The target is a YbjN domain-containing protein from Candidatus Thorarchaeota.

Target sequence: MSKLDDIAALLDEIEIIYTREEAGLLMVWDTAQFDDLKVLILASPDENWIFITALFTKFSKIPQEEQHKLMYDMLVSSWKVNGVKFVITKDDYISVTAETNDTDLTGEELRTLIDNTVGACDVLATFTPGYGD

Starting antibody Fv, numbered sequentially along each chain: VH: DVQLQESGPSLVKPSQTLSLTCSVTGDPDPYAPWSWIRKFPGNRLEYMGYVNPLGITYYNPSLKSRISITRDTSKNQYYLDLNSVTTEDTATYYCANLDNGYWGQGTLVTVSA VL: DIVLTQSPATLSVTPGNSVSLSCRASQSVKSYLHWYQQKSHESPRLLIKAASTRMSGIPSRFSGSGSGTDFTLSINSVETEDFGMYFCQQYSDNPLTFGGGTKLEIK

This is the structural model for those sequences.
Amino acid sequence: MSKLDDIAALLDEIEIIYTREEAGLLMVWDTAQFDDLKVLILASPDENWIFITALFTKFSKIPQEEQHKLMYDMLVSSWKVNGVKFVITKDDYISVTAETNDTDLTGEELRTLIDNTVGACDVLATFTPGYGD
Amino acid sequence: DVQLQESGPSLVKPSQTLSLTCSVTGDPDPYAPWSWIRKFPGNRLEYMGYVNPLGITYYNPSLKSRISITRDTSKNQYYLDLNSVTTEDTATYYCANLDNGYWGQGTLVTVSA
Amino acid sequence: DIVLTQSPATLSVTPGNSVSLSCRASQSVKSYLHWYQQKSHESPRLLIKAASTRMSGIPSRFSGSGSGTDFTLSINSVETEDFGMYFCQQYSDNPLTFGGGTKLEIK
């Protein structure tokens, strides 16, 4: 049984709708700031970690004069918001990511990680140029 | 539409590194991993590994000491490096987005002295 | 690694007749199984995802069924363009694996 199989069983238990993809589990959420927000659950290659992540526009697409403030707001928000980080990925995507290596993860704990990630996406939208409309 | 095209040498000598490039055009799904697959003579397909937009990689254990998959997002290019090749690495190499069914045309690489 | 065994290795059919292709997994893959078609000198074409979901643009004569370890690709009223190789592929466990293929050929 793969780590993603264990997570999928938890999603079924807590009645969250997902699609199994070849490398992850894809959820779609409607939020205050987003219609059809995609949130992906991934496992590390050694199966020790899971990541719950959303991807946004590439950082290089942000107007240069706004980039410094955006980075500052992302760092501050990573401190303020529980259990998630606001990052720029290796591939230049602005992203919200939660992660855990908990071997005894419960459905309730998984729901909390997902809710934190989804909620942080709404926070990101409030200070990112081109979002939040 | 998303289109993929493999490029690189068609002939590689044993013990060298096989290096291939996958060029992607169109508007790819930012969540989907990009994979490398090879087809040996005799129609056997082997999954080699992937890289995704977060830079997370997976390598088939049969290849893990020899394989590297990387990307350059500024060029929309994905790379395969396979070290220390032998004649048994002769195959047609494909890049693919397996979740959406996008495959390149394939490139035959022959490993020969 | 999960082994996918496809049978028969070769299936000869007269156009207009229907066929079923088998894929058996060495352990349960649930419904995480794809079917591909590959004609000579072409790339694989995804026909069916997740055991039974036909991809957009794939003719309705193709259908997939099964779960767990036993899967079937059915082709109703085979047409001449359907001849070629068919592969199953699982994505339940890493590494992803492919079956050995079934060659569909004209009788």
């Amino acid at each position: 049984m793969s780590k993603l199989d264990d997570i999928a069983a938890l999603l079924d238990e807590i009645e969250i709708i997902y699609t199994r993809e070849e490398a992850g589990l894809l959820m779609v959420w409607d939020t205050a700031q987003f219609d059809d927000l995609k949130v992906l659950i991934l496992a590390s290659p050694d199966e020790n970690w899971i990541f719950i992540t959303a991807l946004f526009t590439k950082f290089s697409k942000i107007p240069q004069e706004e980039q410094h403030k955006l980075m500052y707001d992302m760092l501050v928000s990573s401190w303020k918001v529980n259990g998630v980080k606001f990052v720029i990925t290796k591939d230049d995507y602005i992203s919200v990511t939660a992660e855990t290596n908990d071997t005894d993860l419960t459905g309730e704990e998984l729901r909390t990680l997902i809710d934190n990630t989804v909620g942080a996406c709404d926070v990101l939208a409030t200070f990112t140029p081109g979002y939040g409309d | 539409d998303v289109q993929l095209q493999e490029s690189g040498p068609s002939l590689v000598k044993p013990s060298q590194t096989l290096s291939l490039t996958c060029s992607v055009t169109g508007d790819p799904d930012p969540y989907a991993p990009w994979s490398w697959i090879r087809k040996f003579p005799g129609n056997r397909l082997e999954y080699m590994g992937y890289v995704n937009p977060l830079g997370i990689t997976y390598y088939n254990p049969s290849l893990k000491s020899r394989i590297s998959i990387t990307r350059d997002t500024s060029k929309n290019q994905y790379y395969l490096d396979l070290n220390s090749v032998t004649t048994e690495d002769t195959a047609t190499y494909y890049c693919a987005n397996l979740d959406n069914g996008y495959w390149g045309q394939g490139t035959l690489v022959t490993v020969s002295a | 690694d999960i082994v996918l065994t496809q049978s028969p290795a070769t299936l000869s059919v007269t156009p207009g007749n229907s066929v079923s292709l088998s894929c058996r997994a060495s352990q349960s893959v649930k419904s995480y199984l794809h079917w591909y078609q590959q004609k000579s000198h072409e790339s694989p074409r995804l026909l069916i995802k997740a055991a039974s979901t036909r991809m957009s643009g794939i003719p309705s004569r193709f259908s997939g069924s099964g779960s767990g370890t036993d899967f079937t690709l059915s082709i109703n009223s085979v047409e001449t363009e359907d001849f070629g190789m068919y592969f199953c592929q699982q994505y339940s466990d890493n590494p992803l694996t492919f079956g050995g293929g079934t060659k569909l050929e004209i009788k």

All structures and mutation effects described here came from computation, and none was measured in an experiment.

The first variant had alanine in place of heavy-chain Leu54, a CDR-H2 residue that lay against the target's Leu42 and Thr89. Alanine was predicted to weaken binding greatly, and the starting design remained the reference. The variant could not be placed reliably on the target, probably because a methyl group was too small to cover the greasy strand surface that leucine had buried.

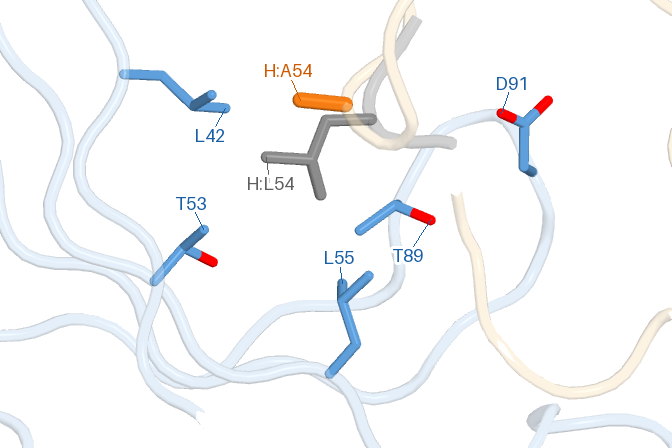
Alanine in place of heavy-chain Leu54, overlaid on the earlier pose near target Leu42 and Thr89, with the old side chain gray, the new one orange and target residues blue. Only one of the repeated predictions is pictured each time, with dashes for its possible hydrogen bonds; some don't hold up in repeat predictions, and the text doesn't count them.

The next variant combined lysine in place of heavy-chain Gly55 with tyrosine in place of light-chain Asp93. The glycine, in CDR-H2, had no consistent target contact, while the aspartate, in CDR-L3, sat near the like charge of target Asp5. The pair ranked far worse and was dropped. No dependable binding pose emerged. The loop may have needed glycine's backbone freedom, but the two effects could not be separated.

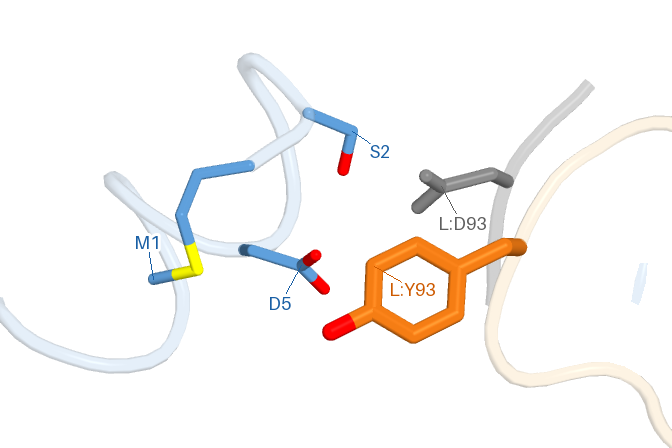
Tyrosine in place of light-chain Asp93, beside target Met1, Ser2 and Asp5.

Phenylalanine in place of heavy-chain Ile56 came together with tyrosine in place of light-chain Ser92. The isoleucine, in CDR-H2, rested on target Pro45 and Phe51, and the serine, in CDR-L3, hydrogen-bonded through its backbone to target Arg20. The predicted effect was positive, and this variant became the reference. Phe56 kept the isoleucine's partners and also reached target Ala43 and Ser44, while Tyr92 preserved the backbone bond. Broader coverage by the phenyl ring was a plausible cause, although neither mutation was tested alone.

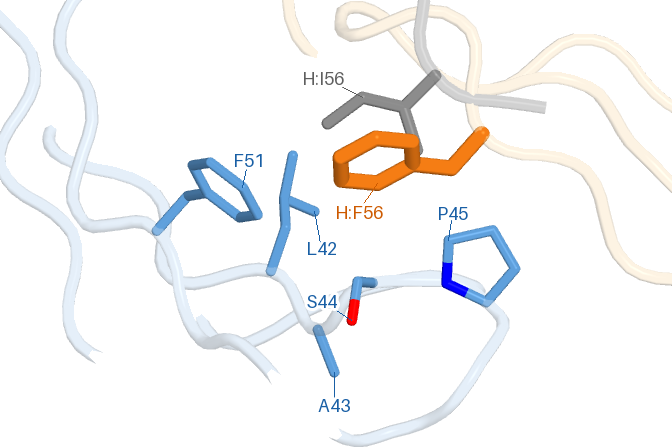
Phenylalanine in place of heavy-chain Ile56, with target Ala43, Ser44, Pro45 and Phe51.

In CDR-H1, tyrosine was tried in place of heavy-chain Pro30, which touched target Tyr93. The mutation was predicted to impair binding and was not kept. The tyrosine added contact with target Leu55 and a hydrogen bond to the backbone of target Phe56, but neighboring heavy-chain Tyr31 lost touch with target Ala54. Proline may have been holding the loop in a shape that suited that neighbor.

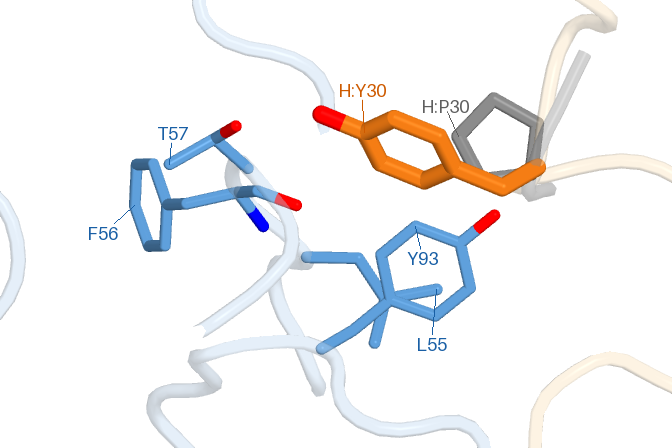
Tyrosine in place of heavy-chain Pro30, near target Leu55, Phe56 and Tyr93.

Another variant put valine in place of heavy-chain Phe56, whose ring spanned target Ala43, Ser44, Pro45 and Phe51. It ranked far worse, so phenylalanine stayed. No trustworthy pose was found. Valine is hydrophobic but shorter than either phenylalanine or the original isoleucine, which suggested that this position needed reach as well as nonpolar character.

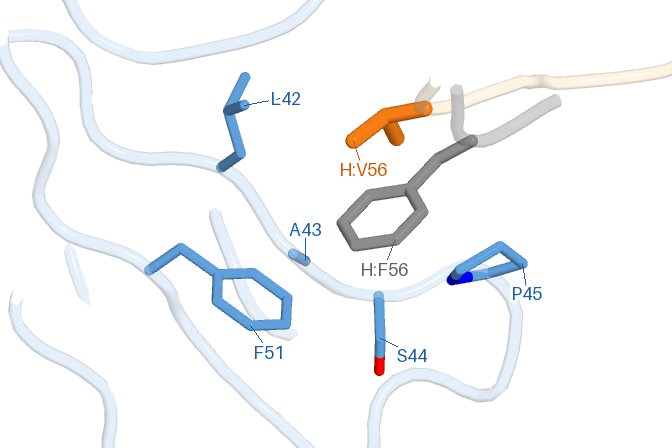
Valine in place of heavy-chain Phe56, facing target Pro45 and Phe51.

Valine in place of heavy-chain Tyr31 was paired with tyrosine in place of heavy-chain Leu54. Tyr31 lay across target Lys38, Leu40, Ala54 and Leu55 and hydrogen-bonded to the backbones of Lys38 and Leu55. In the reference, Leu54 met target Leu42 and Phe51. The predicted effect was strongly negative, and both mutations were discarded. Val31 only grazed the strands and made no hydrogen bonds, while Tyr54 kept target Leu42 but traded Phe51 for Thr53 and Leu55. The loss at position 31 looked costly, though either mutation could have contributed.

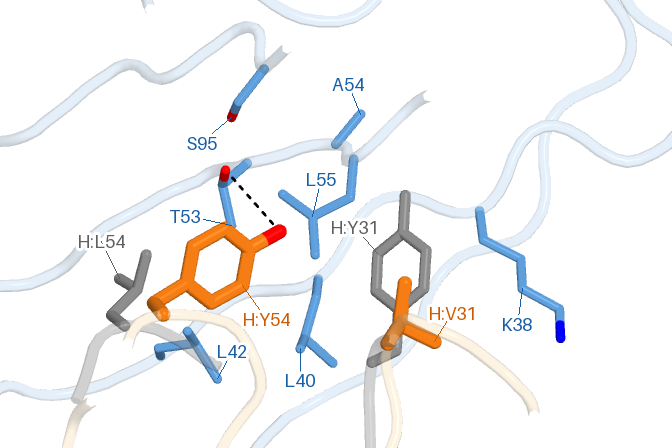
Valine in place of heavy-chain Tyr31 and tyrosine in place of heavy-chain Leu54, over target Lys38, Leu40, Leu42, Thr53 and Leu55.

Lysine in place of heavy-chain Leu54 changed only the residue that contacted target Leu42 and Phe51. It was predicted to weaken binding sharply, leaving the reference unchanged. The lysine still reached both residues, although heavy-chain Tyr31 lost its contact with target Ala54. A flexible chain with a charged tip was probably a poor substitute for leucine on this nonpolar surface, even with the same partners.

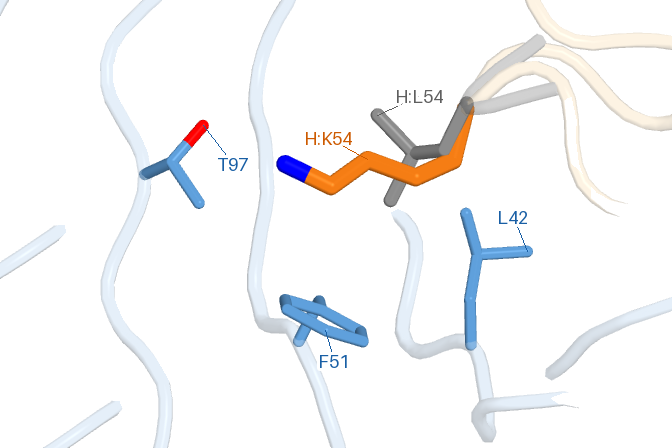
Lysine in place of heavy-chain Leu54, next to target Leu42 and Phe51.

Histidine was then introduced in place of heavy-chain Pro33, a CDR-H1 residue in contact with target Glu22 and Ala23. The variant ranked about level with the reference, and proline was retained. Histidine stayed against Ala23 and hydrogen-bonded to its backbone, but no longer touched Glu22. The gain and the loss may have offset each other.

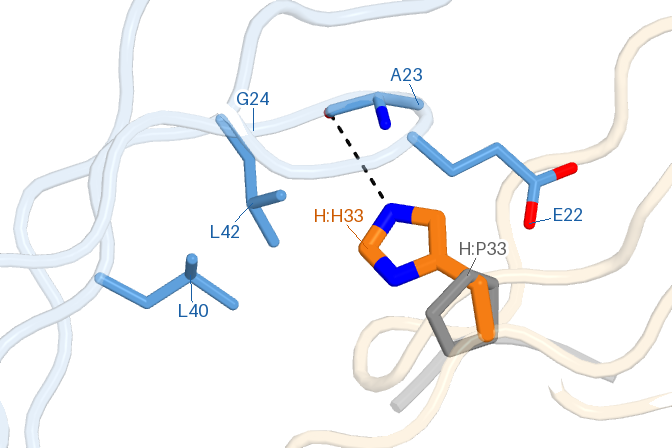
Histidine in place of heavy-chain Pro33, by target Glu22 and Ala23.

Heavy-chain Asn52, in CDR-H2, only brushed target Ala23 and Leu42, and the next variant had valine in its place. This ranked worse and was set aside. Valine touched the same residues just as lightly, so the contacts did not explain the result. Asparagine may have helped to shape the loop from within.

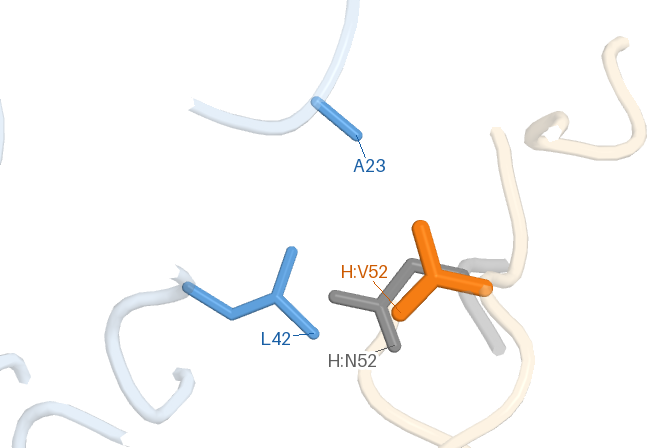
Valine in place of heavy-chain Asn52, near target Ala23 and Leu42.

Histidine in place of heavy-chain Phe56 offered a different ring to the target surface formed by Ala43, Ser44, Pro45 and Phe51. It was predicted to impair binding severely and was not adopted. The modelled complex had no reliable arrangement. Aromatic character alone was apparently insufficient, since the smaller, polar imidazole is costlier to take out of water than a phenyl ring.

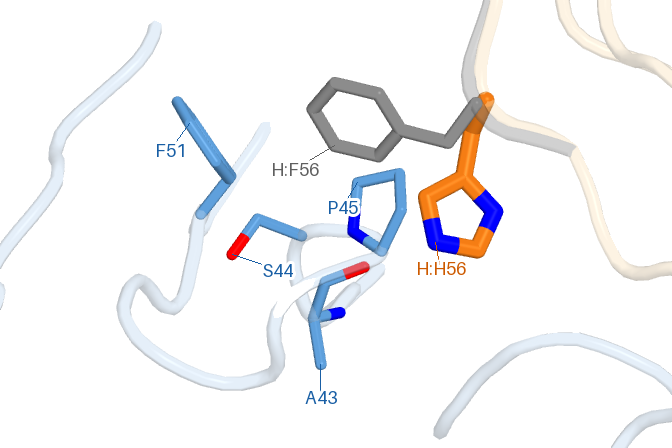
Histidine in place of heavy-chain Phe56, overlaid on the earlier pose at target Pro45 and Phe51.

A further variant carried glutamate in place of heavy-chain Tyr31, the residue that covered target Lys38, Leu40, Ala54 and Leu55 and bonded to the strand backbones. The predicted effect was negative, so tyrosine remained. Glutamate formed a salt bridge with Lys38 and still touched Leu40, but gave up the backbone hydrogen bonds and the contacts with Ala54 and Leu55. The charge pair seemingly repaid only part of what the tyrosine had provided.

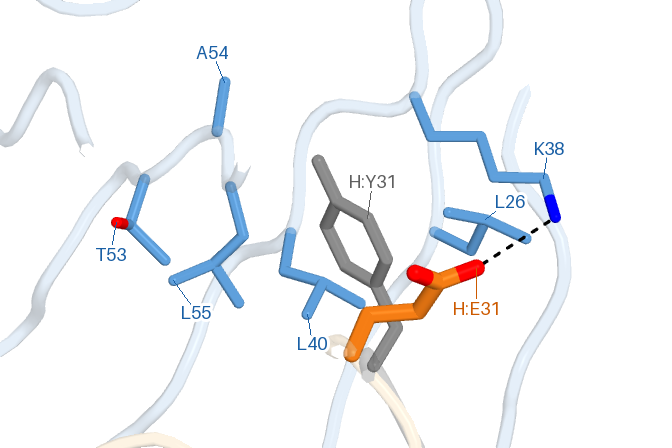
Glutamate in place of heavy-chain Tyr31, with target Lys38, Leu40, Ala54 and Leu55.

Glutamate was also tried in place of heavy-chain Tyr50, a CDR-H2 residue that leaned on target Glu22 and Ala23. This variant ranked far worse and went no further. Its position on the target could not be established with confidence. The mutation removed a large ring and introduced a negative charge near the target's acidic Glu21 and Glu22, and either change could have been responsible.

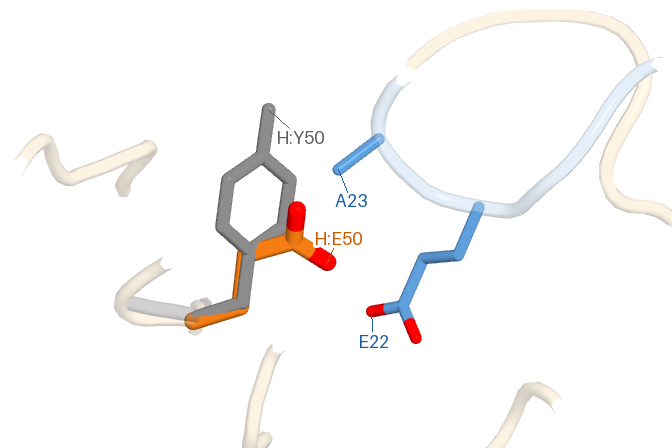
Glutamate in place of heavy-chain Tyr50, overlaid on the earlier pose beside target Glu22 and Ala23.

In CDR-H3, glutamine went in place of heavy-chain Asp99. The aspartate hydrogen-bonded to the backbone of target Glu22 and pressed against both Glu21 and Glu22, close to their like charges. The mutation was predicted to strengthen binding and gave a new reference. Gln99 touched Glu21, bonded through its own backbone to Glu22, and made a hydrogen bond to the backbone of target Ala23. The neutral amide probably relieved repulsion while preserving hydrogen bonding.

Other contacts shifted with it. Heavy-chain Phe56 exchanged target Ala43 for Leu42, heavy-chain Arg71 settled against target Asp91, and light-chain Tyr91 gained a hydrogen bond to the backbone of target Arg20. Heavy-chain Tyr50 no longer met target Glu22 or Ala23.

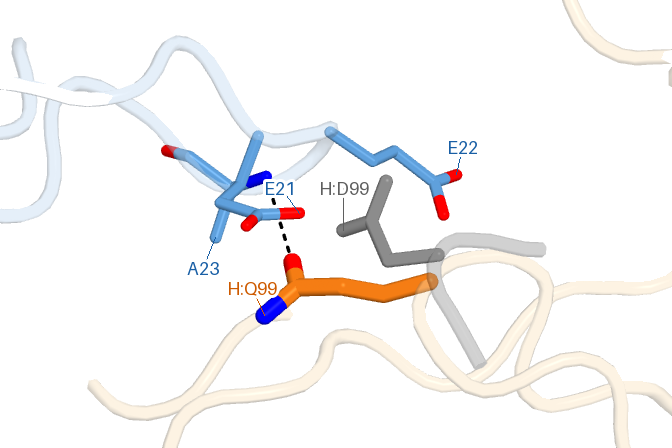
Glutamine in place of heavy-chain Asp99, at target Glu21, Glu22 and Ala23.

Valine was next put in place of heavy-chain Pro53, a CDR-H2 residue with only marginal contact to target Leu40, Leu55 and Asp91. The variant ranked better and took over as the reference. Val53 sat firmly against Leu55, so its branched side chain likely filled nonpolar space that the proline ring had left open.

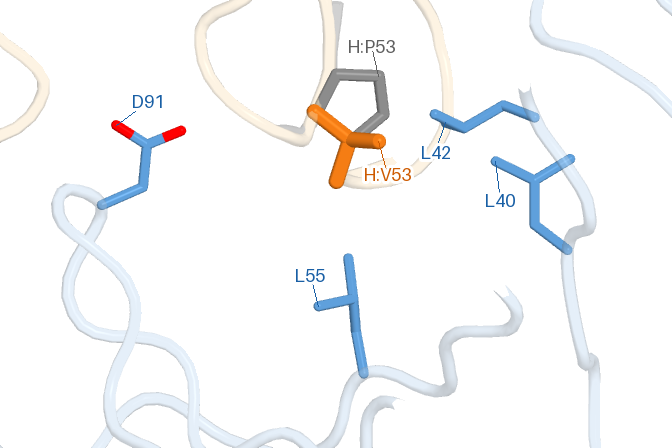
Valine in place of heavy-chain Pro53, among target Leu40, Leu42, Leu55 and Asp91.

Aspartate in place of heavy-chain Phe56 altered a residue that now covered target Leu42, Ser44, Pro45 and Phe51. The predicted effect was large and negative, and phenylalanine was kept. Aspartate held only Pro45. Heavy-chain Gln99 lost its contact with target Glu22 and its bond to Ala23, and light-chain Lys30 lost a salt bridge to target Asp5. New contacts, including hydrogen bonds from heavy-chain Ser35 to target Glu22 and heavy-chain Asn76 to target Lys58, did not compensate. A short, charged side chain probably suited the hydrophobic patch poorly.

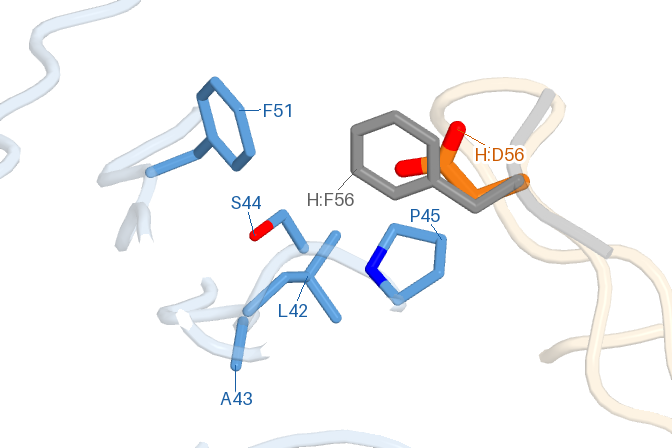
Aspartate in place of heavy-chain Phe56, facing target Leu42, Ser44, Pro45 and Phe51.

Arginine was tested in place of light-chain Tyr92, which by this stage touched and hydrogen-bonded to target Asp5 while keeping its backbone bond to target Arg20. Predicted binding was essentially unchanged, and tyrosine stayed in the reference. Arginine formed a salt bridge with Asp5 and retained the backbone bond. The two ways of engaging the aspartate appeared to be worth about the same.

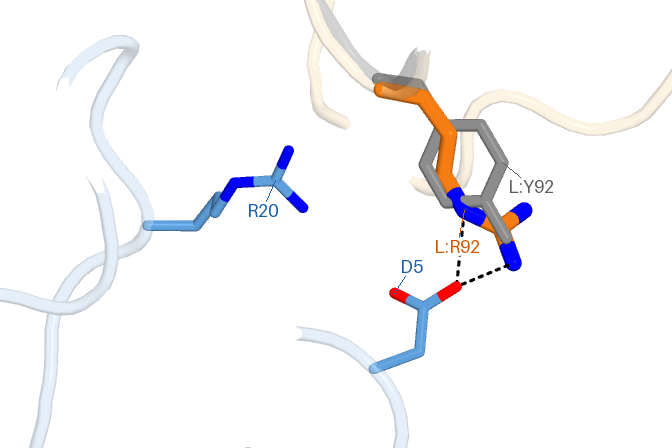
Arginine in place of light-chain Tyr92, with target Asp5 and Arg20.

Glutamine in place of heavy-chain Tyr31 put a neutral amide where the tyrosine engaged target Lys38, Leu40, Ala54 and Leu55. It was predicted to impair binding greatly and was not carried forward. Glutamine touched only Leu55 and made neither backbone hydrogen bond. Heavy-chain Phe56 lost target Leu42, and heavy-chain Gln99 lost its hold on target Glu22 and Ala23, although heavy-chain Ser35 and Tyr47 gained bonds to Glu22. These shifts suggested that the tyrosine helped to seat the whole interface.

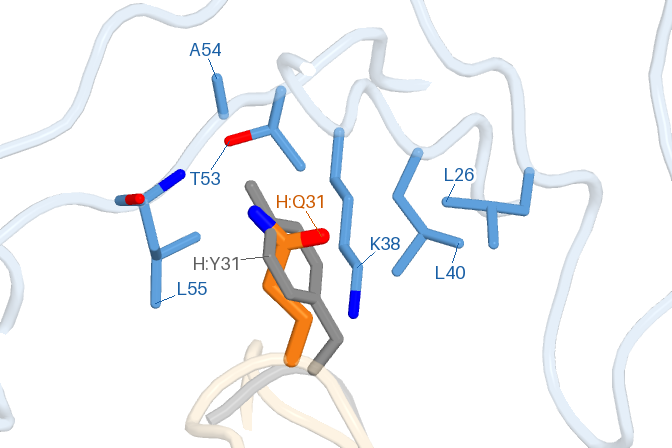
Glutamine in place of heavy-chain Tyr31, near target Lys38, Leu40, Ala54 and Leu55.

The best design overall carried valine in place of Pro53, phenylalanine in place of Ile56 and glutamine in place of Asp99 in the heavy chain, with tyrosine in place of Ser92 in the light chain. It ranked far better than the start, and its interface was predicted with confidence.

Final sequence: VH: DVQLQESGPSLVKPSQTLSLTCSVTGDPDPYAPWSWIRKFPGNRLEYMGYVNVLGFTYYNPSLKSRISITRDTSKNQYYLDLNSVTTEDTATYYCANLQNGYWGQGTLVTVSA VL: DIVLTQSPATLSVTPGNSVSLSCRASQSVKSYLHWYQQKSHESPRLLIKAASTRMSGIPSRFSGSGSGTDFTLSINSVETEDFGMYFCQQYYDNPLTFGGGTKLEIK

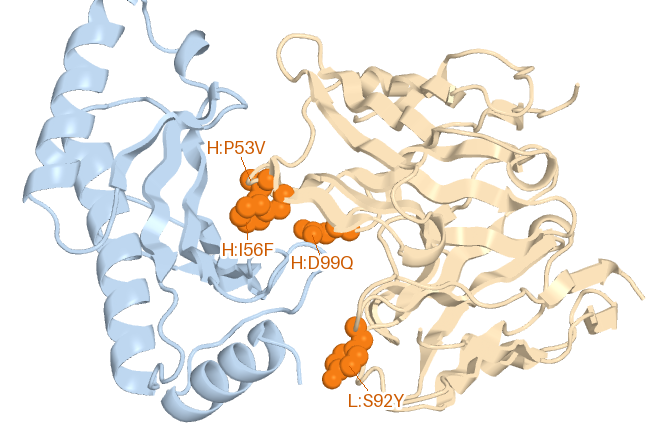
The whole final complex, with the target pale blue, the binder pale orange and the side chains that differ from the start as orange spheres.

On the target's nonpolar strand surface, the predictions favored hydrophobic side chains large enough to cover it. Heavy-chain Tyr31 supplied a ring and backbone-directed hydrogen bonds at target Lys38 and Leu55, heavy-chain Val53 met target Leu55, and heavy-chain Leu54 and Phe56 covered target Leu42 and Phe51, with Phe56 extending to Pro45. Smaller, polar or charged replacements at heavy-chain positions 31, 54 and 56 were disfavored, as were the mutations tried at heavy-chain Pro30 and Asn52.

Around the target loop from Arg20 to Ala23, the predictions favored neutral hydrogen bonding, as with heavy-chain Gln99, and disfavored acidic residues at heavy-chain positions 50 and 99. Light-chain Tyr91 and Tyr92 held target Arg20 through their backbones, and either tyrosine or arginine at light-chain position 92 served target Asp5. The final model also paired heavy-chain Arg71 with target Asp91, light-chain Lys49 with target Glu21 and light-chain Lys30 with target Asp5, though these positions were never varied. An added hydrogen bond or salt bridge brought no predicted benefit when it came at the expense of nonpolar coverage.